A phenylalanine on a loop, set between two nearby arginines, marks this site on the target, a thiol reductase thioredoxin from Paenibacillus. The binder is an 84-residue miniprotein that lays four strands across that loop and the neighbouring helices. All structures and binding outcomes here come from computation, and none from measurement.

Target sequence: MKSLNSVEQVREEIQSKRLQLLLLKMHNCSVCEAVQPQTARLLEDYPQIAGAYIYVEDAPELASEYLIFTSPVLILFYEGKEVYRAARFIRFAELEQQLEGYASLLES

Starting binder: SVEINGNEFAIVYPNKNAAYAAERAIRFLADIERRTGLDIDVEAFPFEDEQGRPNVFVYVEQSGSAETSRELAEKTLRLLESLQ

At the start, the binder's Glu3, Glu8, Ala10 and Tyr59 surround target Phe89, while its Asp41 and Glu61 form salt bridges with target Arg91. Its Val12, Phe45, Phe47 and Phe57 cover the helical stretch from target Ser30 to Gln38. Every mutation is made in the binder, and each mutant is built on and compared with the running best, initially this design.

What happens when Phe45Ile replaces a ring on strand 3 with a branched side chain? The mutant comes out behind in the prediction. Phe45 rests against target Ala34, Gln38 and Phe92, whereas the isoleucine version cannot be placed reliably. Isoleucine is hydrophobic too, but probably too small to span that patch.

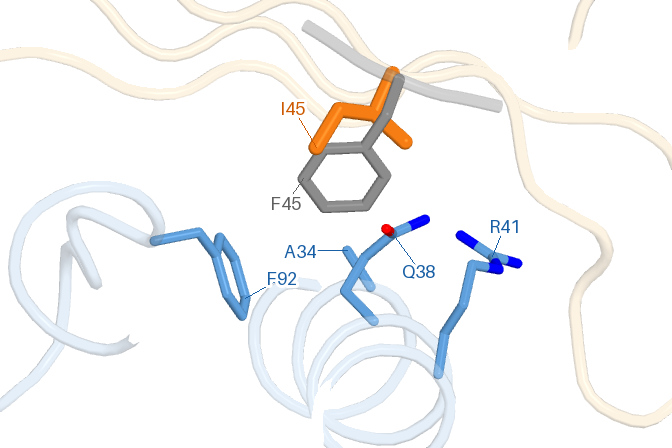
Phe45Ile beside target Ala34, Gln38 and Phe92, with the old side chain in gray, the new one in orange and target residues in blue. The close-ups each come from a single predicted structure, whose polar contacts are dashed; the description keeps to bonds found in a majority of the models.

How do Phe57Asp and Glu61Arg fare together on strand 4? They come out behind, with no dependable modelled complex. Aspartate puts a charge where a ring covered target Val31 and Ala34, and arginine puts a like charge where glutamate paired with target Arg91. Either could be responsible.

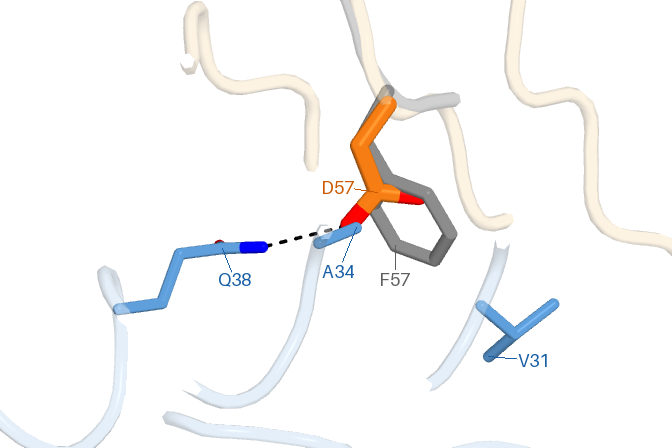
Phe57Asp with target Val31, Ala34 and Gln38.

What does Asn5Glu do on strand 1? It comes out far ahead in the prediction and becomes the running best. Asparagine only grazes target Arg88, while glutamate lies against it and forms a salt bridge. The added charge pairing likely explains the gain, which comes even though binder Asp49 now sits near the like-charged target Glu33.

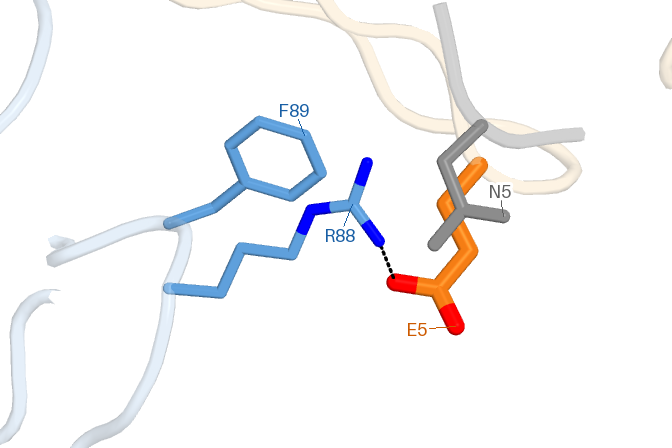
Asn5Glu with target Arg88 and Phe89.

Where does Glu43Leu, on strand 3, leave the design? Far behind in the prediction. Glu43 contacts target Arg91 and Phe92 and hydrogen-bonds to the target backbone at Phe92 and Ala93. A leucine side chain cannot make such bonds, which may be why the mutant finds no convincing position.

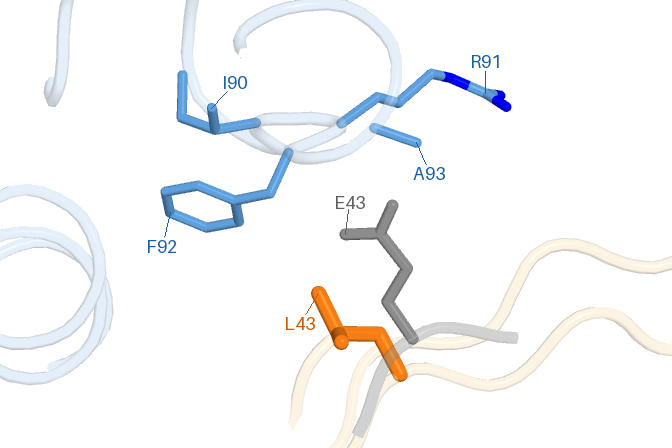
Glu43Leu with target Arg91, Phe92 and Ala93.

What follows when Ser1Leu and Glu3Trp add bulk to strand 1? The pair comes out far behind, and its modelled placement is uncertain. In the running best, Ser1 merely brushes target Ser30, while Glu3 bridges to target Arg88 and leans on Phe89. Lost charge pairing or crowding could be the cause, but the mutations are not separated.

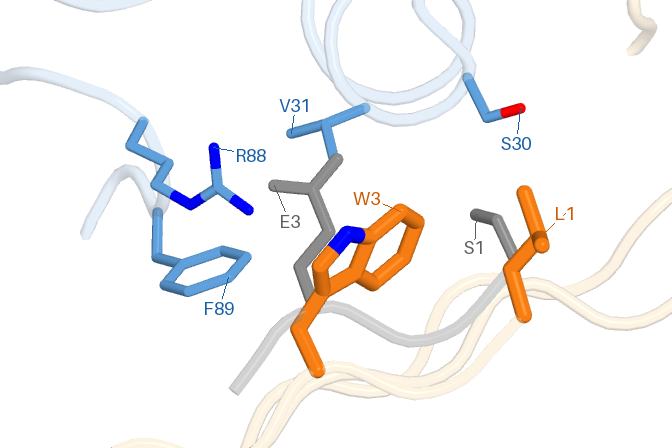
Ser1Leu and Glu3Trp with target Ser30, Val31, Arg88 and Phe89.

How does Glu5Ile compare with the running best? The prediction puts it behind. Isoleucine settles against target Phe89 and gives up glutamate's packing and salt bridge with target Arg88. A nonpolar contact with the ring apparently does not repay that loss.

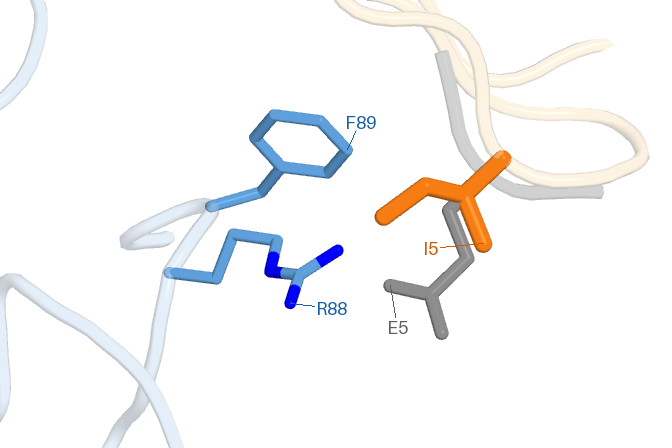
Glu5Ile with target Arg88 and Phe89.

What is the effect of Phe47Gln on strand 3? This mutant comes out far behind in the prediction. Phe47 lies over target Glu33, Ala34 and Pro37, and with glutamine no trustworthy arrangement emerges. A broad ring probably covers this helix surface better than a flexible polar chain.

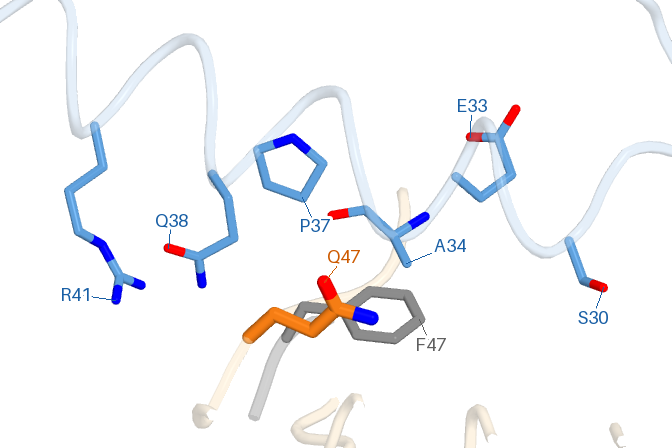
Phe47Gln with target Glu33, Ala34 and Pro37.

And what of Glu3Tyr? It comes out about level in the prediction, so Glu3 stays. Tyrosine loses the salt bridge to target Arg88, but keeps contact with target Phe89 and reaches Val31. The extra packing may offset the missing charge pair.

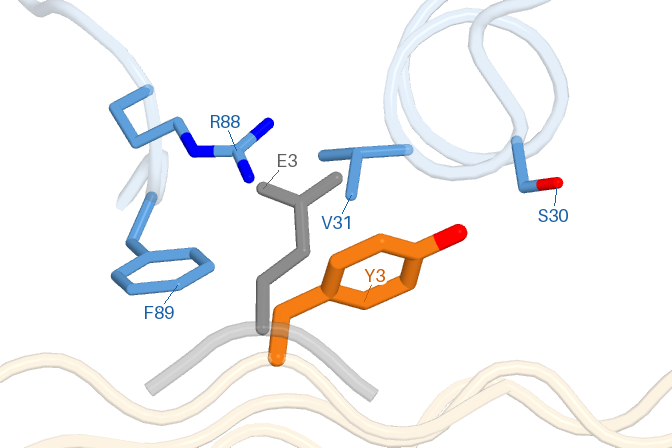
Glu3Tyr with target Val31, Arg88 and Phe89.

How does the design respond to Glu5Asp with Phe9Leu? The prediction is essentially unchanged, and neither is kept. Asp5 still forms the salt bridge to target Arg88, and binder position 9, on strand 2, hardly meets target Phe89 either way. Elsewhere, binder Glu43 gains a salt bridge to target Arg91 but loses its packing on Phe92 and its bond to Ala93. Charge seems to matter more than length at position 5.

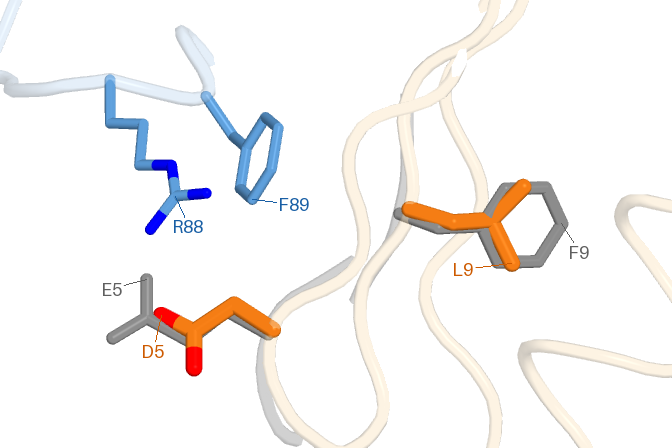
Glu5Asp and Phe9Leu with target Arg88 and Phe89.

What comes of lengthening a strand 2 side chain with Val12Leu? The mutant comes out behind in the prediction. Valine touches target Ser30 and Val31, leucine only Ser30. Among other shifts, binder Phe57 picks up target Val31 and binder Glu3 slips off target Phe89, suggesting that the longer side chain disturbs the fit.

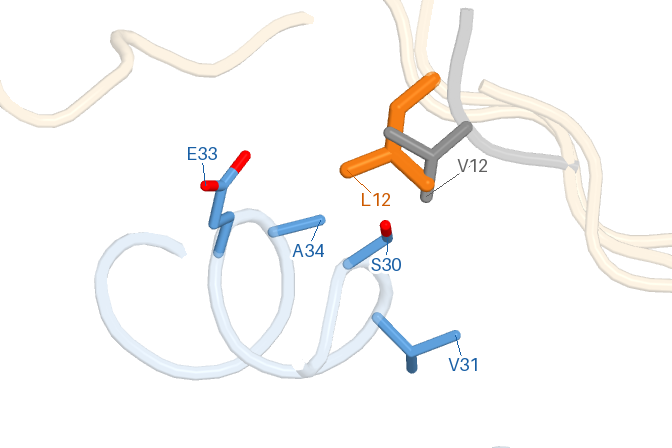
Val12Leu with target Ser30, Val31, Glu33 and Ala34.

Where do Glu43Asp and Glu61Trp land as a pair? They come out ahead in the prediction, and both enter the running best. Asp43 loses glutamate's bonds to the target backbone and only skims target Phe92. Trp61 trades a salt bridge with target Arg91 for packing against it. Aromatic rings often sit favorably against arginine, but neither mutation can be credited alone.

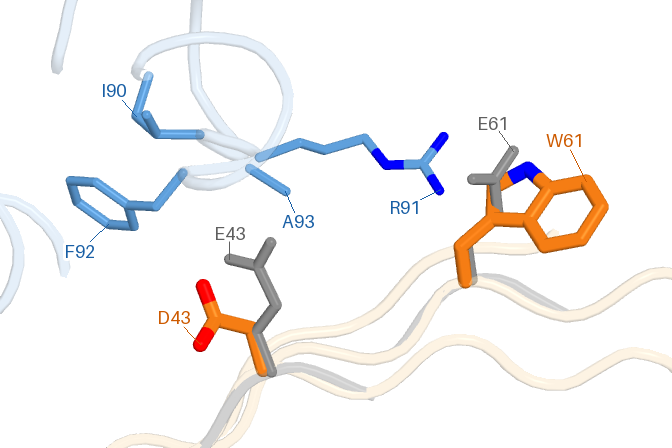
Glu43Asp and Glu61Trp with target Ile90, Arg91, Phe92 and Ala93.

How does Val12Tyr turn out? It falls far behind in the prediction. Valine sits against target Ser30, whereas the tyrosine mutant has no well-defined placement. Taken with the leucine result, this suggests little spare room beside the target helix.

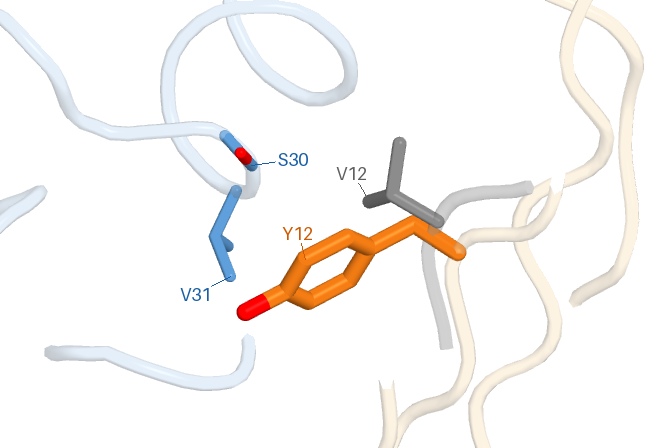
Val12Tyr with target Ser30 and Val31.

What happens when Tyr59Asn takes a ring off strand 4? The mutant comes out ahead in the prediction and is the new running best. Tyrosine lies against target Phe89 and Arg91, while asparagine hydrogen-bonds to the backbone of target Ile90. Binder Asp43 now packs against target Phe92 and bonds to its backbone. Meanwhile, binder Glu5 shifts its packing from target Arg88 to Phe89, and binder Glu50 loses a salt bridge to target Lys25. The smaller residue may let the strands settle against the target backbone.

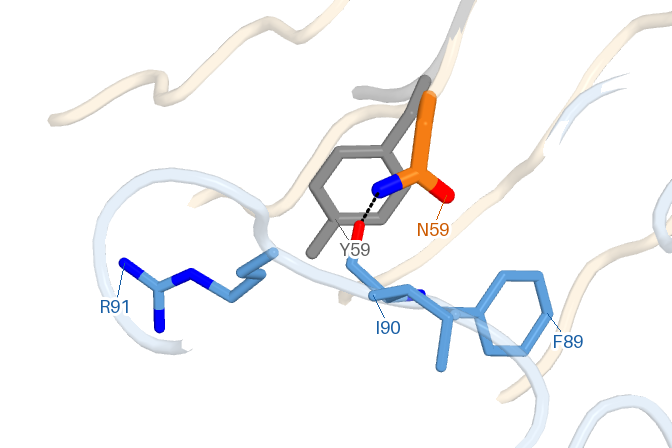
Tyr59Asn with target Phe89, Ile90 and Arg91.

What do Glu3Asp and Asp43Leu yield together? A mutant far behind in the prediction. Asp3 preserves the contacts with target Arg88 and Phe89. Leu43 still touches target Phe92 but loses the backbone hydrogen bond, and binder Phe45 parts from that same residue. Given the earlier Glu43Leu result, leucine is the likelier cause.

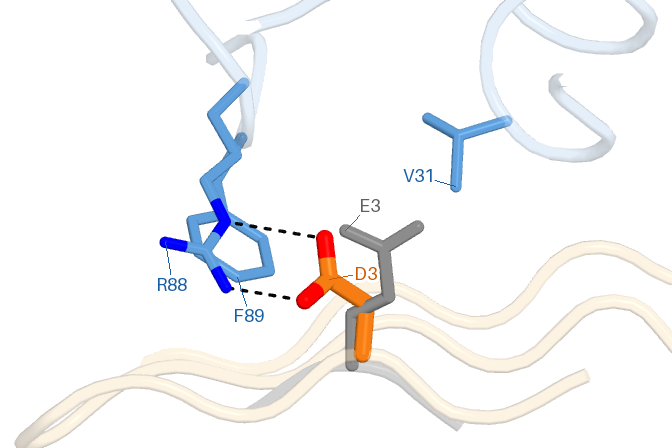
Glu3Asp with target Val31, Arg88 and Phe89.

How does the combination of Phe47Tyr and Phe57Ile fare? It comes out far behind in the prediction. Tyr47 keeps target Glu33 and Ala34 and adds Pro37, while Ile57 still meets target Val31 and Ala34, so these contacts do not explain the drop. Other contacts come and go, including the loss of binder Asp43's packing on target Phe92 and binder Glu50's backbone hydrogen bond with target Glu33.

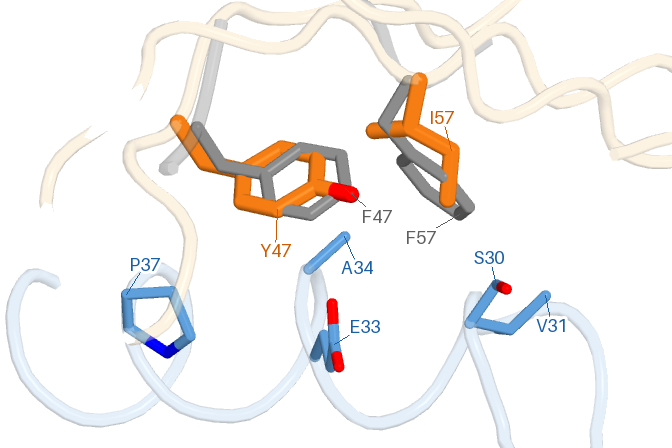
Phe47Tyr and Phe57Ile with target Val31, Glu33, Ala34 and Pro37.

What does Glu8Val bring to strand 2? It finishes about even in the prediction and is not carried forward. Either side chain rests on target Phe89, so the charge appears dispensable. New contacts from binder Glu50 to target Lys25, and from binder Trp61 to target Phe89 and Ile90, bring no net gain.

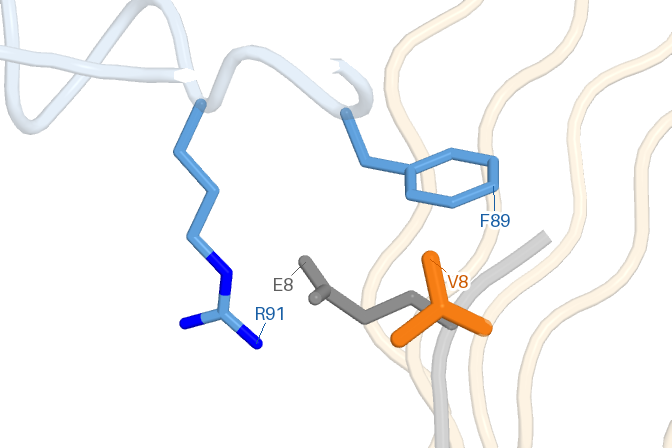
Glu8Val with target Phe89 and Arg91.

Where does Asp43Ala stand against the running best? The prediction places it far behind. Aspartate's packing and backbone bond with target Phe92 disappear, and alanine makes no lasting contact. Binder Glu50 also loses its backbone bond with target Glu33. This single mutation supports a role for an acidic group at position 43.

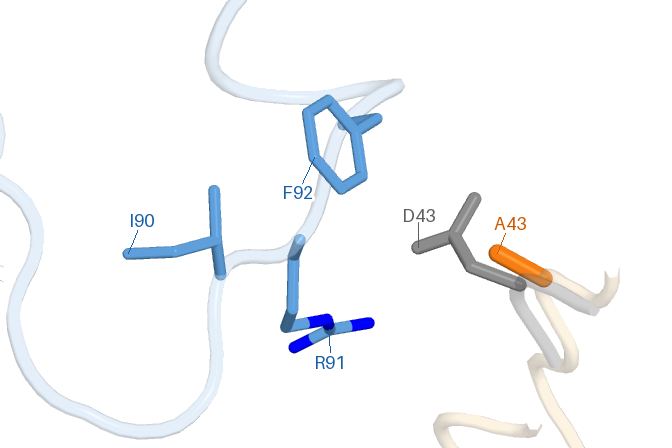
Asp43Ala with target Ile90, Arg91 and Phe92.

What results from Phe45Arg? The mutant comes out far behind in the prediction and cannot be positioned with confidence. A positive charge replaces the ring that covered target Ala34, Gln38 and Phe92, probably a poor match for a largely nonpolar patch.

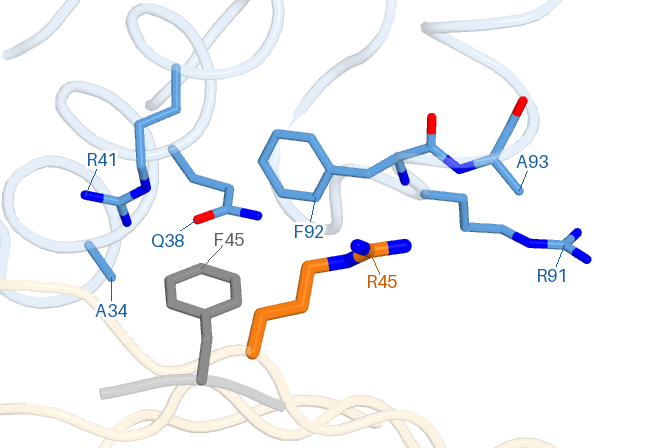
Phe45Arg, laid onto the earlier design's pose, with target Ala34, Gln38, Arg41 and Phe92.

The best design overall carries Asn5Glu, Glu43Asp, Tyr59Asn and Glu61Trp. It comes out far ahead of the start in the prediction, with a confidently modelled interface.

Final binder: SVEIEGNEFAIVYPNKNAAYAAERAIRFLADIERRTGLDIDVDAFPFEDEQGRPNVFVNVWQSGSAETSRELAEKTLRLLESLQ

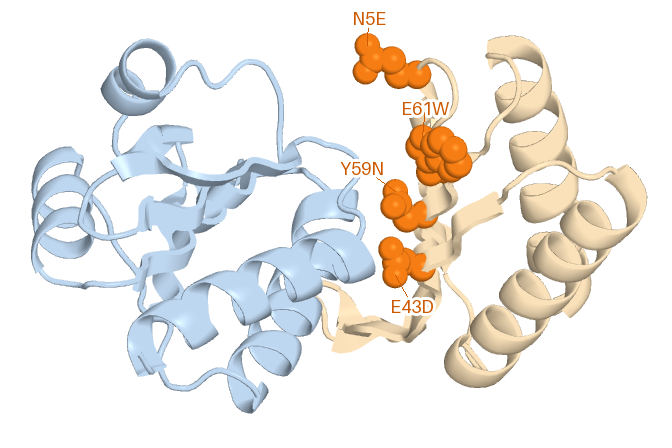
The whole final complex, with the target in pale blue, the binder in pale orange and side chains that differ from the start as orange spheres.

What, then, does this target want from a binder? Along its loop, the predictions favor an acid at binder position 5 to pair with target Arg88, and asparagine at 59 to bond to the backbone of target Ile90. They also favor an acid at binder position 43 beside target Phe92, with aspartate there and tryptophan at 61, against target Arg91, preferred as a pair. Over the helices, they favor phenylalanine at binder positions 45 and 47 and a compact valine at 12. Binder Phe57 is worth retaining, though it is changed only alongside other mutations, while positions 3 and 8 allow some variety. The predictions argue against leucine or alanine at 43, larger side chains at 12, isoleucine at 5, and trading the rings at 45 and 47 for smaller, polar or charged side chains.